# Side-chain replacements in a minibinder against a Floricoccus Nudix hydrolase domain

The binder covered a surface made largely of loops on the target, a Nudix hydrolase domain-containing protein from Floricoccus. Exposed tryptophans and prolines lay there among charged side chains. All structures and binding effects described here were predicted by computation, not measured.

Target sequence: MSRAQLVSFTNMCMIYDDQGKVLVQKRTKKDWPGLTLPGGHVEENETFYDAVIREVYEETGLTIENPELCGTMQYLPGDGVSQISFLYKTKDFSGQLMSSEEGRVFWIDKTEIFEHPCSSGLKEIMEVINNDQITEFYYKKVGDDWIMDLY

Starting binder, a 69-residue helical minibinder: SRRERINEMLEEMAEELVDVEEEDDPDEAIDLFESMYEEVKEETGGSLSMYDFQKAFFPYYQKVRRLRR

Co-folded model of the target and the binder:
């Protein structure tokens, strides 16, 4: 019997500057409201590295360089598509900021993010990104509850 | 109990939020979400953070979204 699991590969990228600003996205898709990081699905025949560069460009108009892989989120909703999300950061960007069909993008003070509605798990995602000692976010539905563990 | 009242509020709020999200105005959904937070915050003594509200609310929201697929 195969031990293969069906998962979607996705990514998220924290783009930040020396002034403590982070680029966030306010999505137009009809789902959980609030701020999130740019990112999306890894396409077939695409490296994870290339995927995050492409998704950032498509959603923000920025060209990033040297995305640093900080860790992963393992998202296990039970009755939906499981995901492995690759979590990146970079301060190396160029180009003109442009919102996309997926939502408006804008810079925000890093310390203000969680005063706003945010995508579920964004705080834990940013813990992985901002702490070199943490590389995994385990986000699993168990019955009616959710486990949100960092490693 | 207060906890039971809060849980009932969250169930009703989840239905309402998904109804509004199915309309074509995402800014209305965010405004509604923020007002729900303020209402629950008031019911819990005024110290509830947005993060804690979201953590408590998310399972109710996901249940409604799943049932309406």

Binder helices 1 and 2 met the target loop around P33, with helix 2 also reaching target P117. Helix 3 ran past target W32, E124 and W146. Each variant was made from, and compared with, the best design so far, called the parent.

## F33L, Q54I and Y61F

Binder F33 lay against target W32, P33 and P117. Binder Q54 hydrogen-bonded to the backbone of target C118, and Y61 to that of target W32. The variant scored below the parent and had no reliable bound model. Isoleucine and phenylalanine cannot make those side-chain bonds, but the three effects could not be separated.

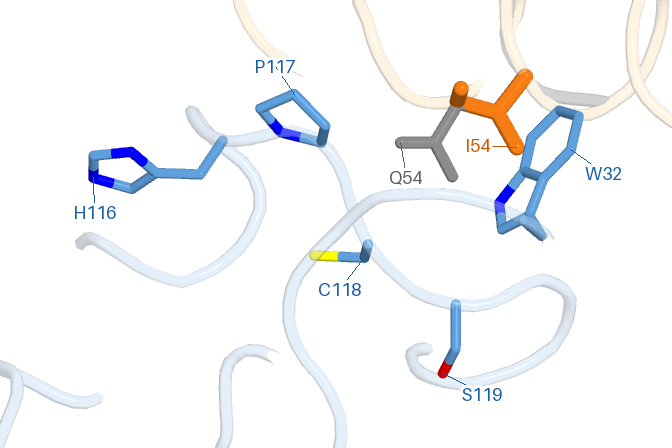
Q54I near target W32, P117 and C118, with the variant overlaid on the parent's pose; the old side chain is gray, the new one orange and the target blue. Here and below, any dashes link polar atoms that lie close in one sampled model; the text goes by what most predictions agree on, which may be fewer bonds.

## Q54M, F57L and Y61L

Binder Q54, F57 and Y61 all rested on target W32. Replacing them together was predicted to be harmful, and the binder's placement became uncertain. Removing two rings and a hydrogen-bonding amide at once may have disturbed the fit around that tryptophan.

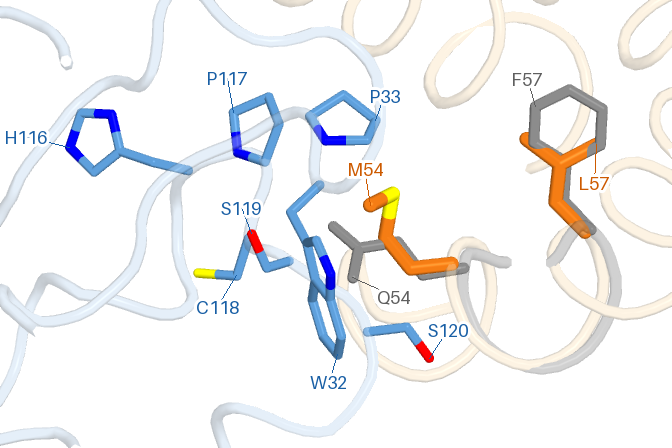
Q54M and F57L with target W32, P33, P117 and C118.

## E34R and Y61K

Binder E34 touched target P117, while Y61 covered target W32. This pair underperformed in silico, giving no dependable complex. Both replacements added positive charge, and lysine offers no flat face to a tryptophan, though either could have been responsible.

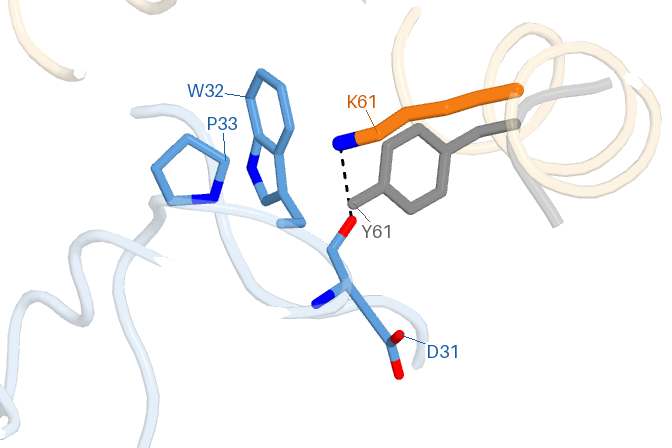
Y61K beside target D31, W32 and P33.

## F33Y, M50D and R65K

Binder F33 sat on target W32, P33 and P117, M50 on target H116 and P117, and R65 bonded to the target K30 backbone. The variant was predicted to bind worse, without a settled pose. A carboxylate against proline was one plausible cost among the three.

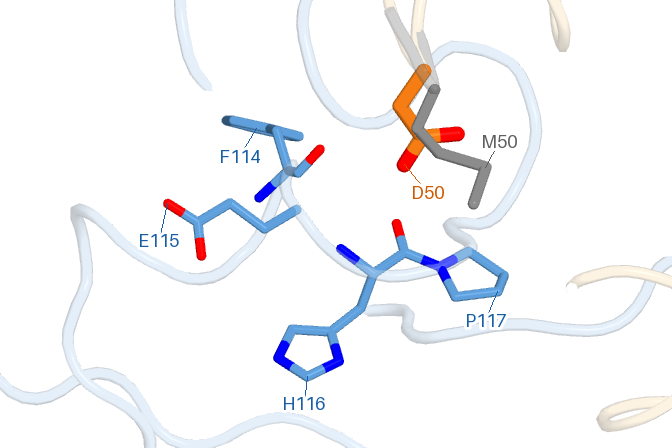
M50D, overlaid on the parent's pose, near target H116 and P117.

## L17A

Binder L17, in helix 1, leaned on target P33. The alanine variant scored below the parent and could not be placed reliably. The shorter side chain probably gave up nonpolar packing, either against the target or within the binder.

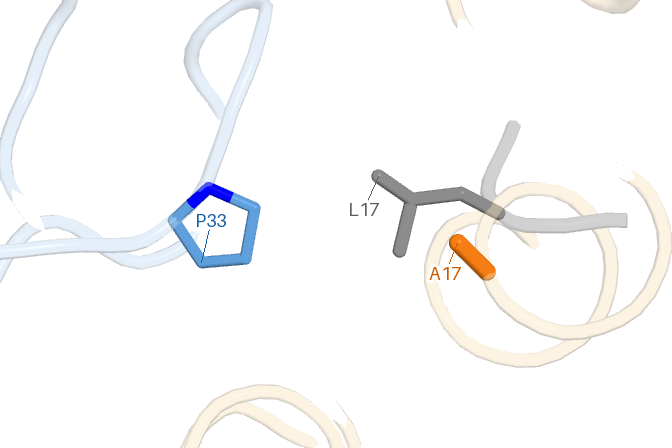
L17A next to target P33.

## F58Y

Binder F58, in helix 3, contacted target W32, S120 and W146. Adding a hydroxyl was predicted to be harmful, and no clear binding mode emerged. The site may have lacked room or a partner for a polar ring tip.

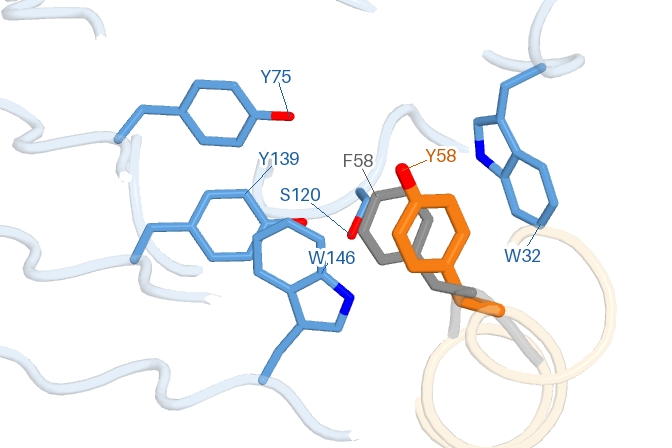
F58Y among target W32, Y75, S120, Y139 and W146.

## E23L, I30M and F33I

Binder E23 had no lasting target contact, I30 touched target K26 and P33, and F33 touched target W32, P33 and P117. The combination outperformed the parent in silico and was carried forward.

Binder M30 reached further, adding target G34, L35 and P117, while I33 kept the old ring's partners and L23 stayed clear of the target. Binder A29 gained target P33 as L17 lost it. Methionine's flexible reach may have filled the space between the loops, but no replacement was tested alone.

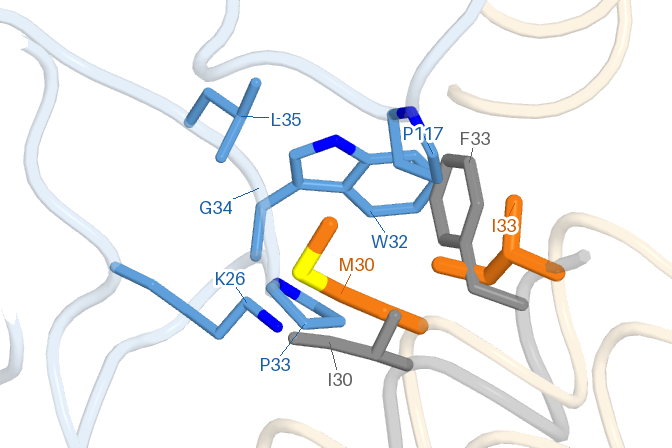
I30M and F33I with target K26, W32, P33, G34, L35 and P117.

## F57E

Binder F57 lay against target W32. With glutamate there, the design was predicted to bind worse. E57 held no consistent target contact, suggesting that a charged group was a poor substitute for nonpolar cover on the tryptophan.

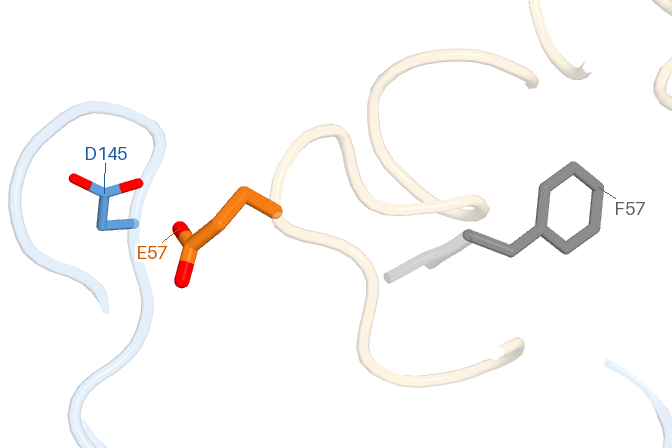
F57E near target D145, with the parent overlaid on the variant's pose.

## E21P and Q54F

Binder E21 only grazed target D31 and P33, whereas Q54 touched target W32 and bonded to the C118 backbone. The variant scored far below the parent, with no trustworthy pose. Proline could have distorted helix 1, and phenylalanine added bulk while removing the bonding amide.

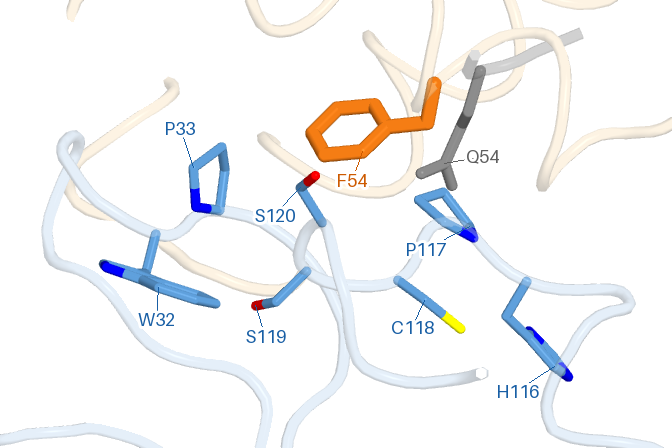
Q54F with target W32, P117, C118 and S120.

## Y61F and Q62M

In this parent, binder Y61 rested on target W32 and bonded to the D31 backbone, while Q62 brushed target W146. The pair was predicted to be helpful and became the new parent.

F61 stayed on target W32 without the hydrogen bond, and M62 made no persistent contact. Binder F58 and P59 both picked up target W146, so helix 3 may have seated more snugly. The hydroxyl appeared dispensable here, although the gain belonged to the pair.

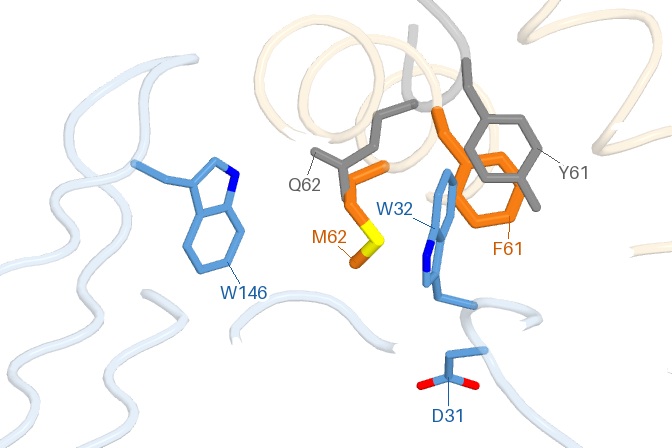
Y61F and Q62M with target D31, W32 and W146.

## P26L

Binder P26, at the start of helix 2, touched target R27 and T28. Leucine underperformed in silico. It contacted target K26, R27 and P33, but binder P59 lost target W146 and R65 lost a salt bridge to target D31. Proline may have helped set the helix start and the binder's angle.

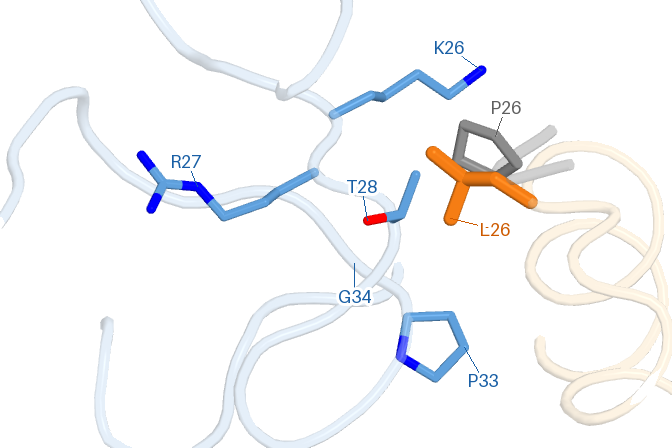
P26L near target K26, R27, T28 and P33.

## E21V

Binder E21, in helix 1, made no regular target contact by this stage. The valine variant was predicted to bind better and was kept. V21 nestled against target K30 and P33, while binder D24 and Y51 gained backbone bonds to target K29 and L122, respectively. A compact nonpolar group probably suited the proline ring and lysine's hydrocarbon stem.

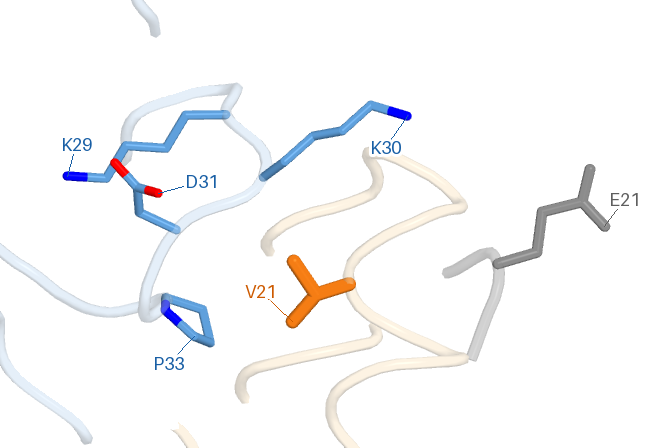
E21V with target K29, K30, D31 and P33, the parent overlaid on the variant's pose.

## Y51M, F57Y and F58N

Binder Y51 lay on target F114, K123 and E124, hydrogen-bonding to E124 and the G121–K123 backbone. Binder F57 and F58 touched target W32, with F58 also on S120 and W146. The variant scored far below the parent and lacked a credible pose. Losing both the tyrosine's bonds and the F58 ring was a likely cause.

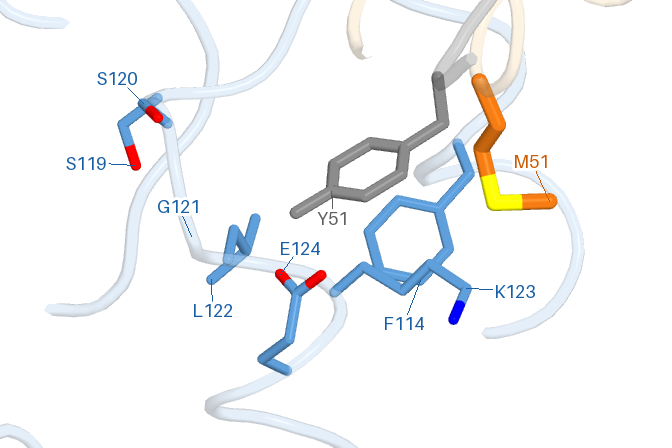
Y51M beside target F114 and G121 through E124.

## V21S, Y51W and F61Y

Binder V21 contacted target K30 and P33, Y51 bonded to target G121–E124, and F61 lay on target D31 and W32. Predicted binding was much worse.

S21 only skimmed target P33, and W51 touched target F114 and K123 without the tyrosine's hydrogen bonds. Binder K55 lost its salt bridge to target E124. Y61 regained the target D31 backbone bond, which apparently did not compensate.

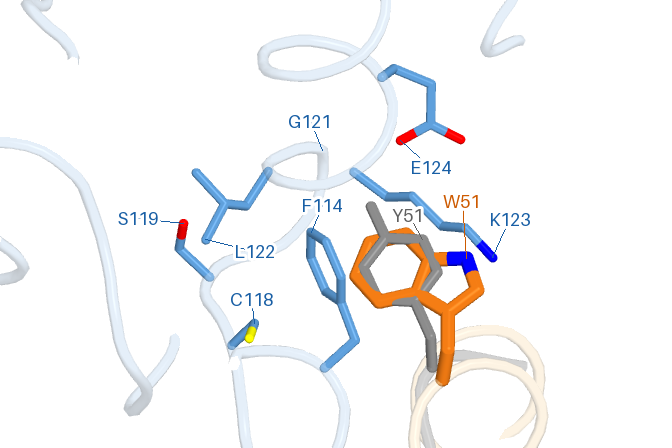
Y51W with target F114, G121, L122, K123 and E124.

## M30E and Y51W

Binder M30 spanned target K26, G34, L35 and P117, and Y51 held its bonds to target G121–E124. Together the replacements underperformed by a wide margin in silico.

E30 formed a salt bridge with target K26 but left G34 and L35. W51 again made no hydrogen bonds, and the binder K55 salt bridge again disappeared. The repeat implicated tryptophan without isolating it.

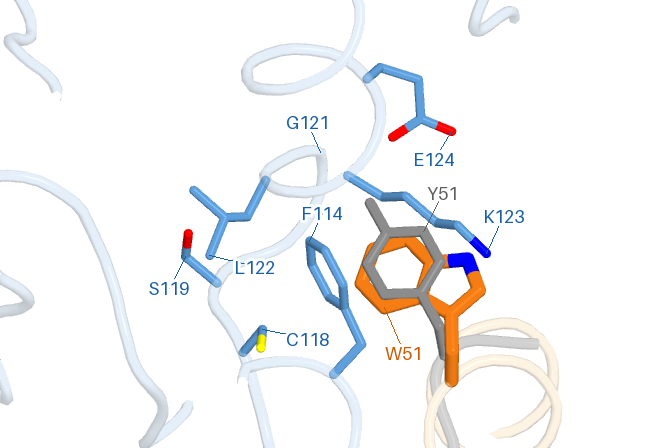
Y51W near target F114, C118, K123 and E124.

## L17R and D24N

Binder L17 now touched target W32, and loop residue D24 bonded to the target K29 backbone. The variant scored below the parent. Neither new residue stayed in contact, and binder Y51 lost its bonds to target G121 and L122. The shift toward positive charge may have been unfavorable beside a lysine-rich loop.

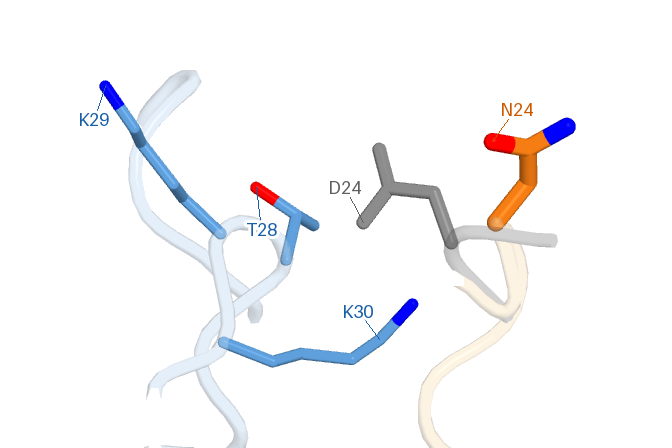
D24N beside target T28, K29 and K30.

## V21Q

Binder V21 sat against target K30 and P33. Glutamine was predicted to be very harmful. Q21 bonded to the target K30 backbone but gave up valine's packing, and binder D24 lost its bond to target K29. As with glutamate, a longer polar side chain seemed to fit less well than valine.

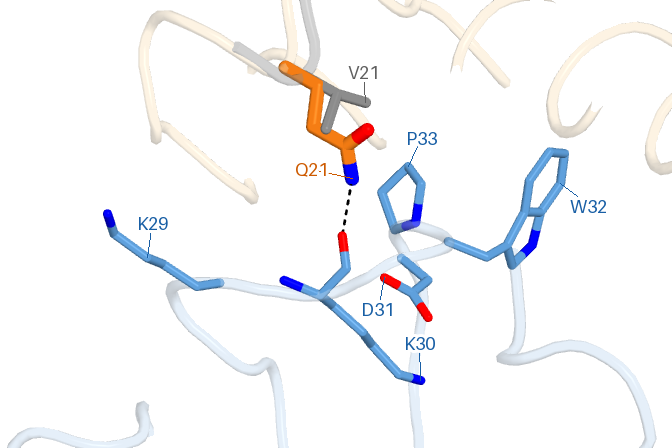
V21Q with target K29, K30, D31 and P33.

## F57L

Binder F57 still rested on target W32. Leucine scored above the parent and was carried forward. L57 kept that contact, and binder K63 gained one with target D144. Set beside F57E, this suggested a need for nonpolar character rather than a ring, though the contacts did not explain leucine's advantage. The earlier triple containing F57L had used a different parent and also altered Q54 and Y61.

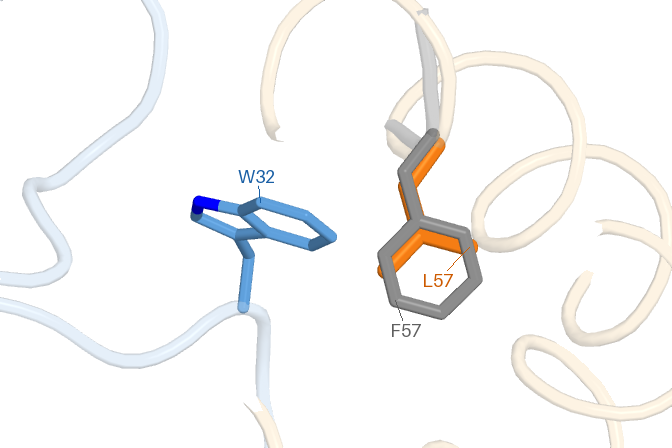
F57L against target W32.

## P59R

Binder P59, in helix 3, touched target W146. Arginine was predicted to be harmless, scoring about level with the parent, which was retained. R59 traded that contact for a backbone bond to target D144 and a salt bridge to D145, while binder R66 lost its salt bridge to target D79. The gains and losses may have cancelled.

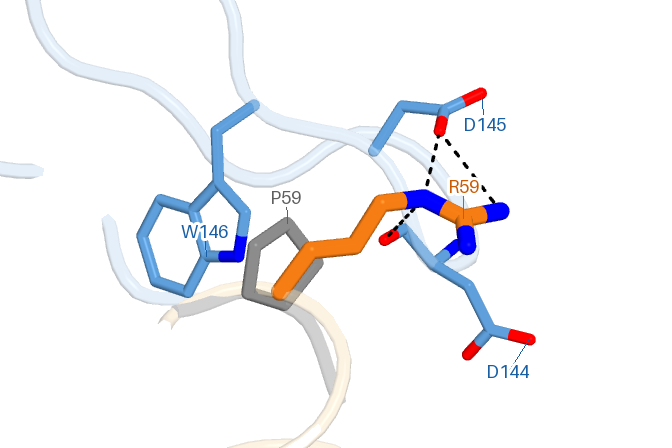
P59R near target D144, D145 and W146.

## The final design and the target's preferences

The best design carried E21V, E23L, I30M, F33I, F57L, Y61F and Q62M. It scored far above the start, with a confidently modelled interface.

Final sequence: SRRERINEMLEEMAEELVDVVELDDPDEAMDLIESMYEEVKEETGGSLSMYDFQKALFPYFMKVRRLRR

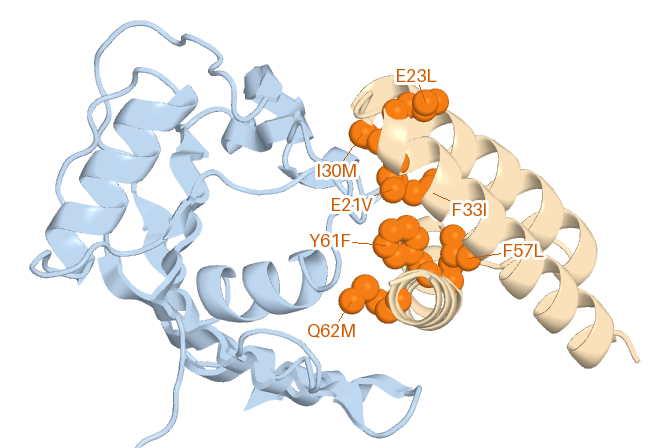
The final complex, with the target pale blue, the binder pale orange and side chains that differ from the start as orange spheres.

The predictions favored nonpolar cover for target W32, supplied by binder L17, L57, F58 and F61. They also favored compact V21 against the target K30–D31 loop, proline at binder position 26, and M30 and I33 around target P33 and P117.

Polar groups were favored where they matched the target backbone: binder Y51 at target G121–K123, Q54 at C118 and D24 at K29. Every variant altering these scored lower, although each carried other replacements too. Salt bridges from binder D27, K55, K63, R65 and R66 bordered the interface, and position 59 tolerated arginine.

The predictions argued against shrinking binder L17, placing polar side chains at 21 or a negative charge at 57, adding a hydroxyl at 58 and, less directly, using tryptophan at 51. A new hydrogen bond or salt bridge gained at the expense of nonpolar packing was generally not expected to improve binding.